# Editing an antibody Fv against a bacterial DUF6697 domain-containing protein

The target was a bacterial DUF6697 domain-containing protein: MFSVGHVYTRDEIGNQVGGSKQTYLPTCGGMVVAACLTKDLNPLAPRVILCGTPPMVARAGDILARQTEAIPVFVKLDVNRWEYHGHFRPKASYTSGLEFERLVDGSGRARSDVTRAVVLEPITAA

The starting Fv, numbered sequentially along each chain, was: VH: QVQLVQSGAEVKKPGASVKVSCKASGYTFTGYYNHWVRQAPGQGLEWMGYIRPRSGTTKYNEKFKGKATMTSDTSASTAYMELSSLRSDDTAVYYCARGYLGFTFIMAYWGQGTTVTVSS VL: DIVMTQSPSTLSASVGDRVTITCKASQSDLIIFAWYQQKPGKAPKLLISDEIGLQSGVPSRFSGSGSGTEFTLTISSLQPDDFATYFCQQALLSYATFGQGTKLEIK

All structures and binding outcomes described here were computed predictions, and none was measured experimentally.

1. Predicted affinity for the heavy G31D candidate rose sharply. The starting design could not be placed reliably on the target, whereas the new CDR-H1 aspartate formed a salt bridge with target R81 and rested against target L77. A carboxylate, where glycine had offered no side chain, probably helped anchor the Fv. The edit was kept.

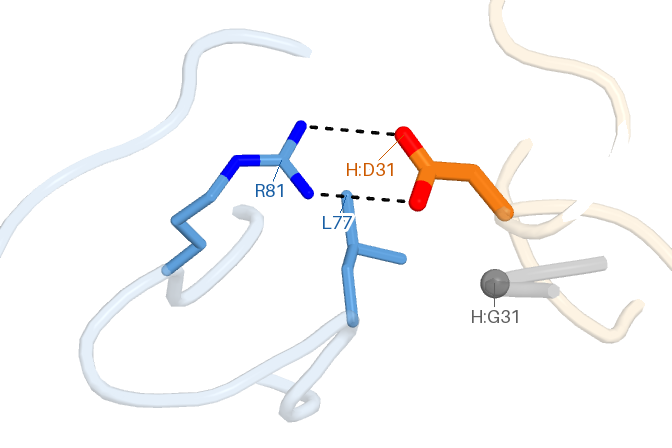
Heavy G31D is shown beside target L77 and R81, with the old residue gray, the new side chain orange and target residues blue. The close-ups each come from a single predicted structure, whose polar contacts are dashed; the text goes by what most predictions agree on, which may be fewer bonds.

2. Heavy D31M with heavy F103Y yielded a binder expected to grip the target far less firmly than the best design so far. Heavy D31 had paired with target R81, while heavy F103 in CDR-H3 had packed against target K39 and L77, its backbone hydrogen-bonding to that lysine. No reliable pose remained. The lost charge, the added hydroxyl or both could have been responsible, and neither edit was kept.

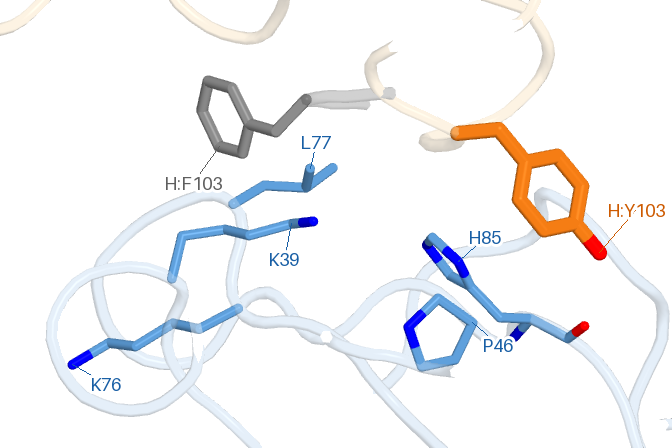
Heavy F103Y is overlaid on the earlier pose, near target K39, L77 and H85.

3. The predicted outcome for light E51W with light L93E, against the best design so far, was about even. Light 51 went from grazing target R47 to packing against target F88 and P122 and hydrogen-bonding to the backbone of target H85. Light 93 exchanged hydrophobic contact with target L44 for a salt bridge to target R102. The new contacts brought no clear benefit, and both edits were set aside.

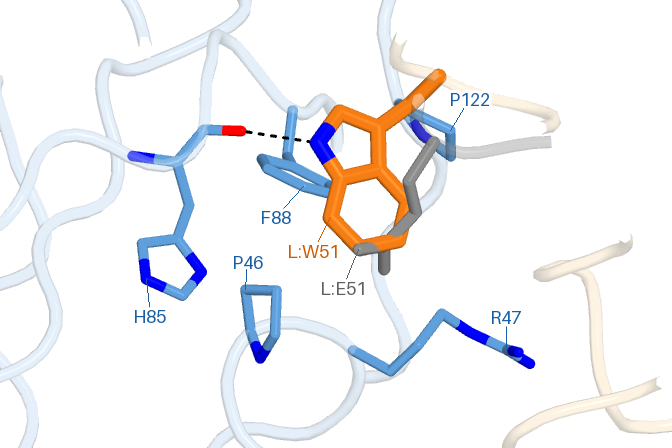
Light E51W is shown with target R47, H85, F88 and P122.

4. Versus the best design so far, the candidate with light L30K, E51K and L93R was predicted to bind far worse. Previously, light L30 had lacked a steady partner, light E51 had brushed target R47, and light L93 had lain against target L44. The complex could no longer be modelled confidently, perhaps because the added positive charges repelled target R47 and R102. The edits were discarded.

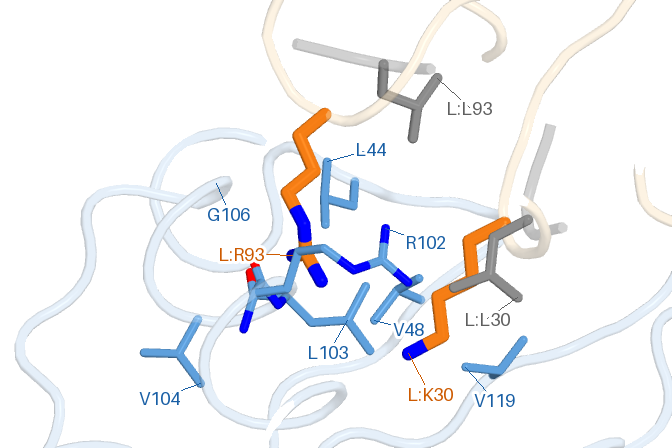
Light L93R and L30K are overlaid on the earlier pose, near target L44, R102 and L103.

5. With heavy R52Y, predicted binding weakened. The CDR-H2 arginine had formed a salt bridge with target D40, but the neutral tyrosine only skimmed target L77. Heavy F103 also lost its backbone hydrogen bond to target K39 while gaining contact with target V75. That packing apparently did not repay the polar losses, and the candidate was dropped.

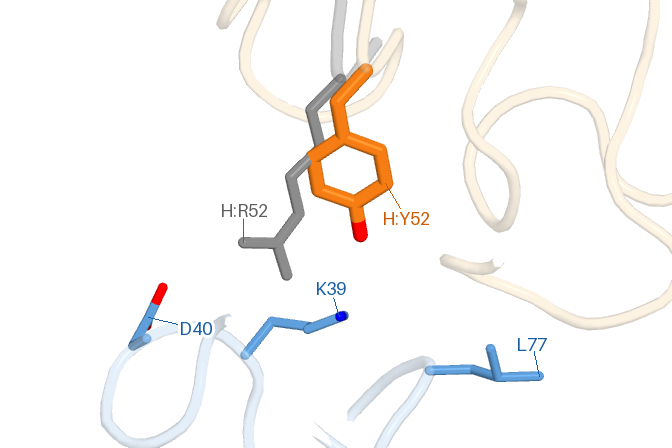
Heavy R52Y is shown with target K39, D40 and L77.

6. Predicted affinity for the heavy F103T candidate went down. Phenylalanine's packing against target K39 and L77, along with its backbone hydrogen bond, gave way to glancing contacts. Threonine was probably too small to cover the leucine and the lysine's aliphatic stem, so phenylalanine stayed.

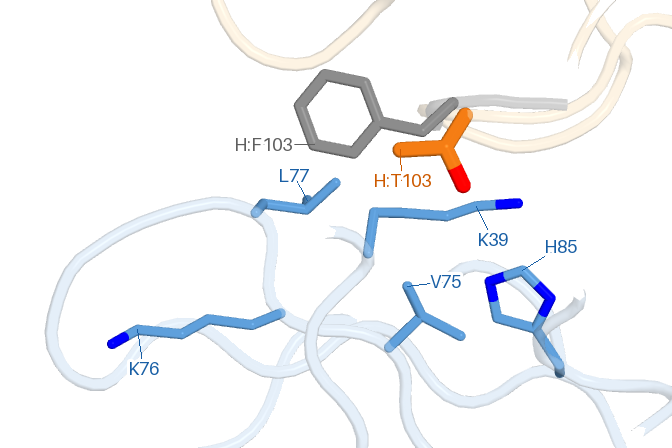
Heavy F103T is shown among target K39, V75, L77 and H85.

7. Heavy G102Y with heavy F103Y yielded a binder modelled to hold the target far less firmly than the best design so far. The backbones of these CDR-H3 residues had hydrogen-bonded to target E83 and K39, respectively, but the candidate had no dependable pose. Adjacent tyrosines may have crowded the interface. Heavy F103Y had now appeared in two large losses, though never alone. Both edits were rejected.

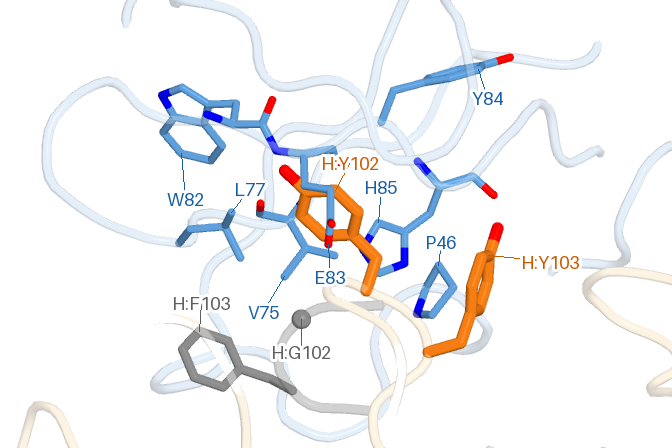
Heavy G102Y and F103Y are overlaid on the earlier pose, near target L77, E83 and H85.

8. The computed outcome for heavy L101V, relative to the best design so far, was a loss. The CDR-H3 leucine had touched target V4, E83 and H85, and the shorter valine reached only the last two. Neighbouring residues gained contacts, but heavy R52 lost its salt bridge and heavy F103 its backbone hydrogen bond. Leucine's shape seemed to help seat the loop, and it was retained.

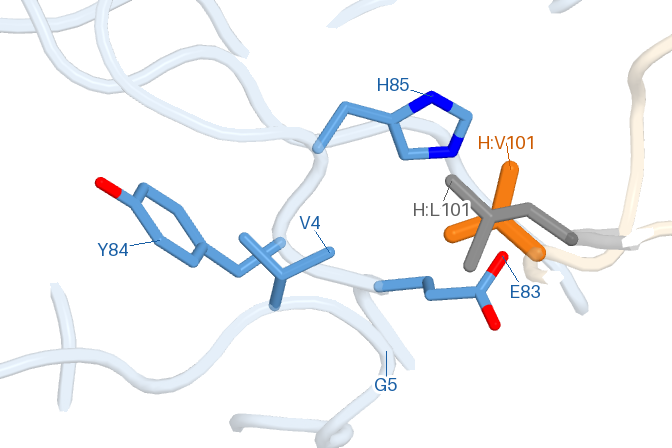
Heavy L101V is shown with target V4, E83 and H85.

9. Versus the best design so far, the candidate combining heavy R52Y, heavy G102S and light L30F was predicted to bind better. The small serine preserved the backbone hydrogen bond to target E83 and added a side-chain bond to it. Light 30 in CDR-L1, formerly without a steady partner, now laid an aromatic ring against target R102, L103 and V119. Heavy R52Y repeated the contact changes that had accompanied a loss on its own, so the gain probably came from one or both of its companions. All three were carried forward.

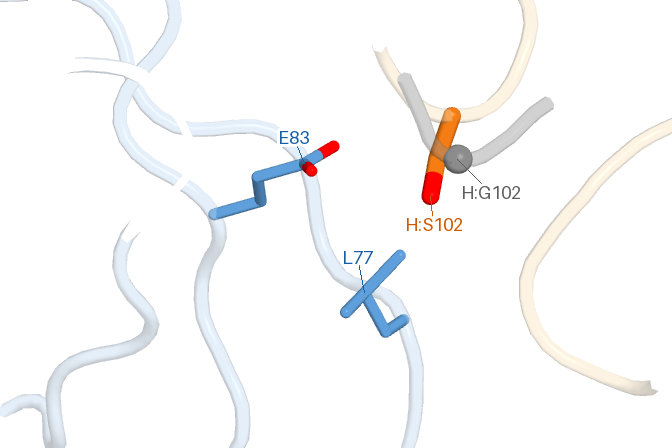
Heavy G102S is shown with target L77 and E83.

10. With light Q27Y and I31G, predicted binding improved. Their own contacts did not explain this: before and after, light 27 only grazed target R102, and light 31 target R47. Nearby, however, light S28 gained a backbone hydrogen bond to target R102, and light L92 settled against target L44. Glycine may have let CDR-L1 adjust, although neither edit was isolated. Both were kept.

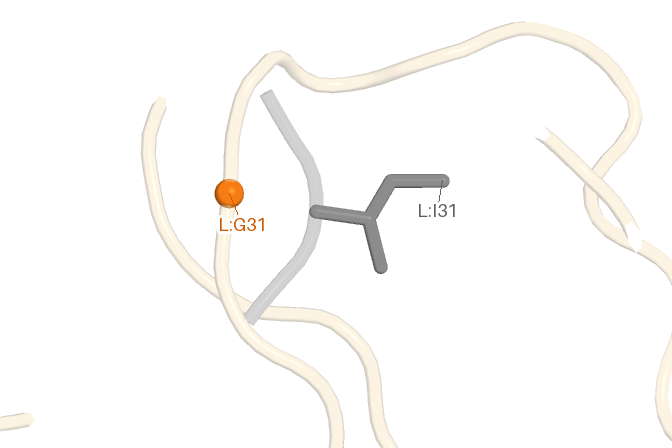
Light I31G is shown with no target residue close enough to draw.

11. Predicted affinity for the candidate with light D50T and L92I fell steeply. In CDR-L2, light 50 lost its salt bridge to target R47 and merely brushed target P122. In CDR-L3, light 92 lost its packing against target L44 and R47. Contacts also disappeared in CDR-H1 and CDR-L1, suggesting that the hold around target R47 supported the wider interface. Neither edit was kept.

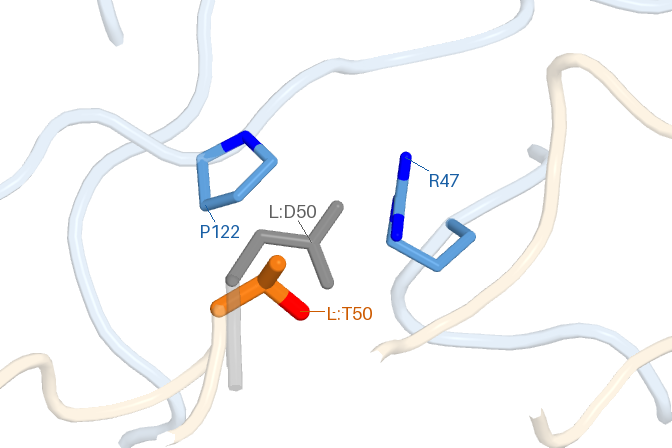
Light D50T is shown with target R47 and P122.

12. Light G31S with light I32V yielded a binder expected to grip less firmly than the best design so far. Both positions kept their contacts with target R47, faint for the first and close for the second. Elsewhere, light S28, F30 and L92 lost contacts with target R102, E99 and L44, respectively. Even these conservative edits may have shifted CDR-L1, and they were discarded.

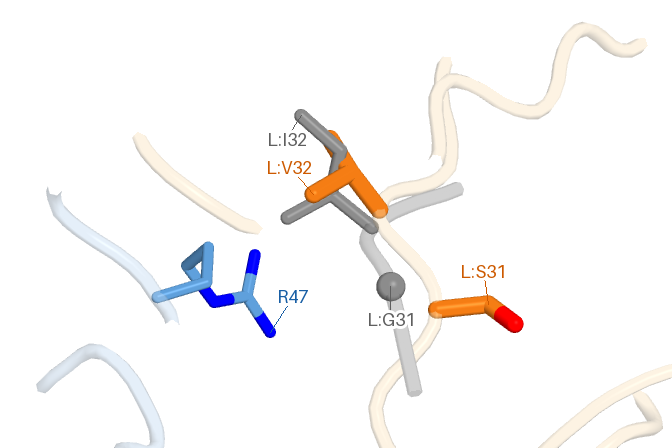
Light I32V and G31S are shown with target R47.

13. The predicted outcome for heavy R54F with heavy L101H, against the best design so far, was a loss. Phenylalanine removed a positive charge near target R81 and packed against target D78, but gave up arginine's hydrogen bond to the backbone of target L77. Histidine still touched target V4 and H85 and bonded to the latter's backbone, but lost contact with target E83. Either exchange could have been costly, and both were dropped.

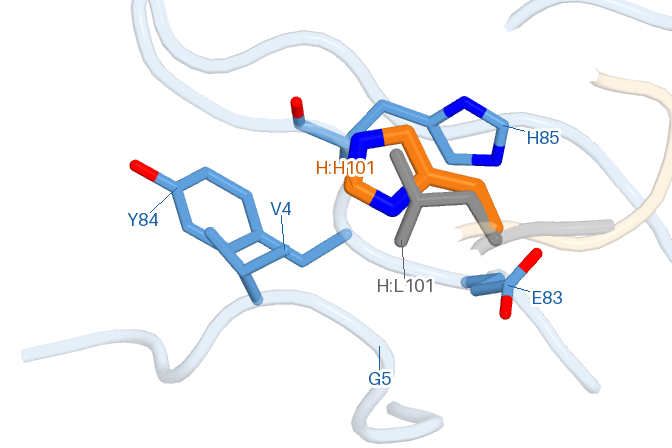
Heavy L101H is shown with target V4, E83 and H85.

14. Versus the best design so far, the candidate with light Y27Q and A96L was computed to bind better. Where tyrosine had only skimmed target R102, the restored glutamine packed against it and formed a hydrogen bond, a natural role for an amide beside arginine. Light 96 had no steady target contact as either residue. Since glutamine had itself only grazed target R102 earlier, the changed surroundings, possibly including the leucine, may have helped position it. Both edits were kept.

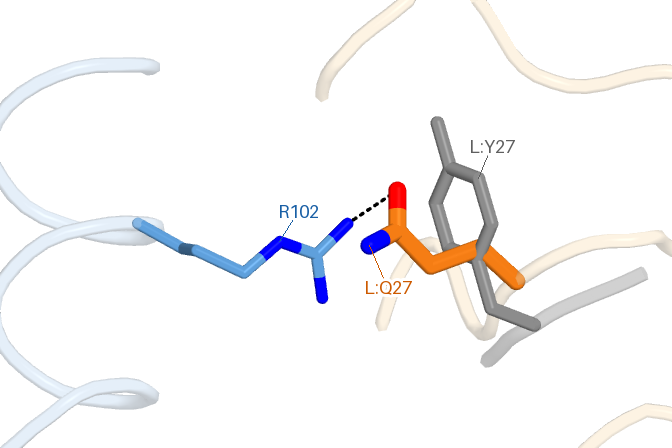
Light Y27Q is shown with target R102.

15. With light D50W, modelled binding weakened. Tryptophan packed against target R47, F88 and P122 and hydrogen-bonded to target E121, but aspartate's salt bridge to target R47 was gone. Light E51 lost its own bridge to that arginine, and light Q27 its hydrogen bond to target R102. As candidate 11 had also suggested, this position appeared to need a negative charge, which added bulk could not replace. Aspartate stayed.

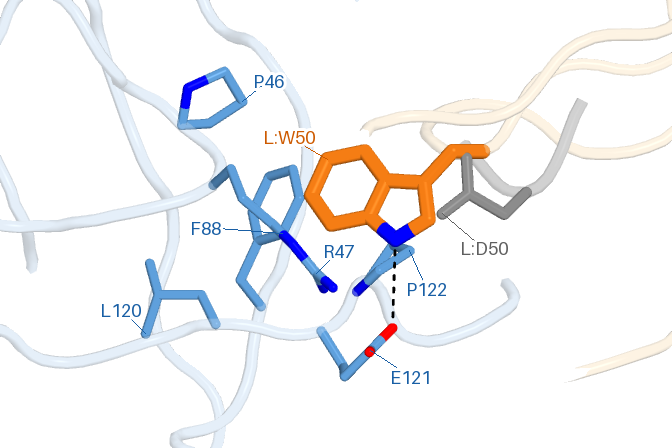
Light D50W is shown with target R47, F88, E121 and P122.

Candidate 14 was the best overall, with a confidently modelled interface and far better predicted binding than the start. It carried heavy G31D, R52Y and G102S and light L30F, I31G and A96L: VH: QVQLVQSGAEVKKPGASVKVSCKASGYTFTDYYNHWVRQAPGQGLEWMGYIYPRSGTTKYNEKFKGKATMTSDTSASTAYMELSSLRSDDTAVYYCARGYLSFTFIMAYWGQGTTVTVSS VL: DIVMTQSPSTLSASVGDRVTITCKASQSDFGIFAWYQQKPGKAPKLLISDEIGLQSGVPSRFSGSGSGTEFTLTISSLQPDDFATYFCQQALLSYLTFGQGTKLEIK

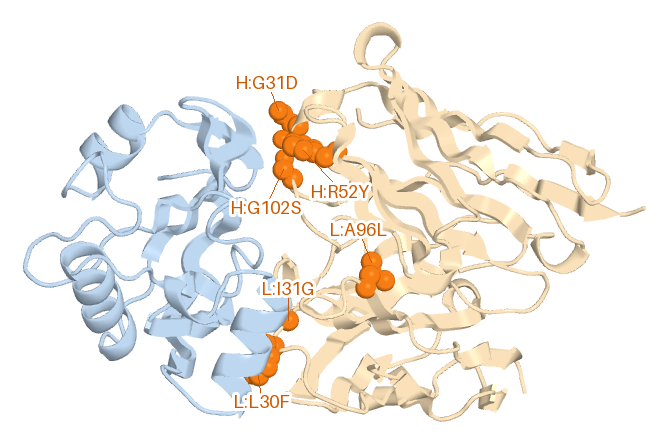
The final complex is shown with the target pale blue, the binder pale orange and side chains that differ from the start as orange spheres.

On the heavy chain, the predictions favored an acidic residue at 31 facing target R81, the only gain traced to a single edit. In CDR-H3 they favored leucine at 101 against target V4, E83 and H85, a small hydrogen-bonding residue at 102 beside target E83, and phenylalanine at 103 across target K39, V75 and L77. Heavy R54 supplied a hydrogen bond to the target backbone.

On the light chain, they favored surrounding two target arginines. Target R47 was met by acidic light D50 and E51 and hydrophobic light I32 and L92. Target R102 was hydrogen-bonded by light Q27 and the light S28 backbone, while light F30 and L93 covered the neighbouring nonpolar surface around target L103. Glycine at light 31 accompanied this arrangement.

The predictions disfavored shrinking heavy 101 or 103 and removing the charge at light 50. On the less certain evidence of combined edits, they also disfavored tyrosines at heavy 102 and 103 and added positive charge on the light-chain face. Extra contacts alone did not ensure better predicted binding, particularly when they came at the cost of a salt bridge.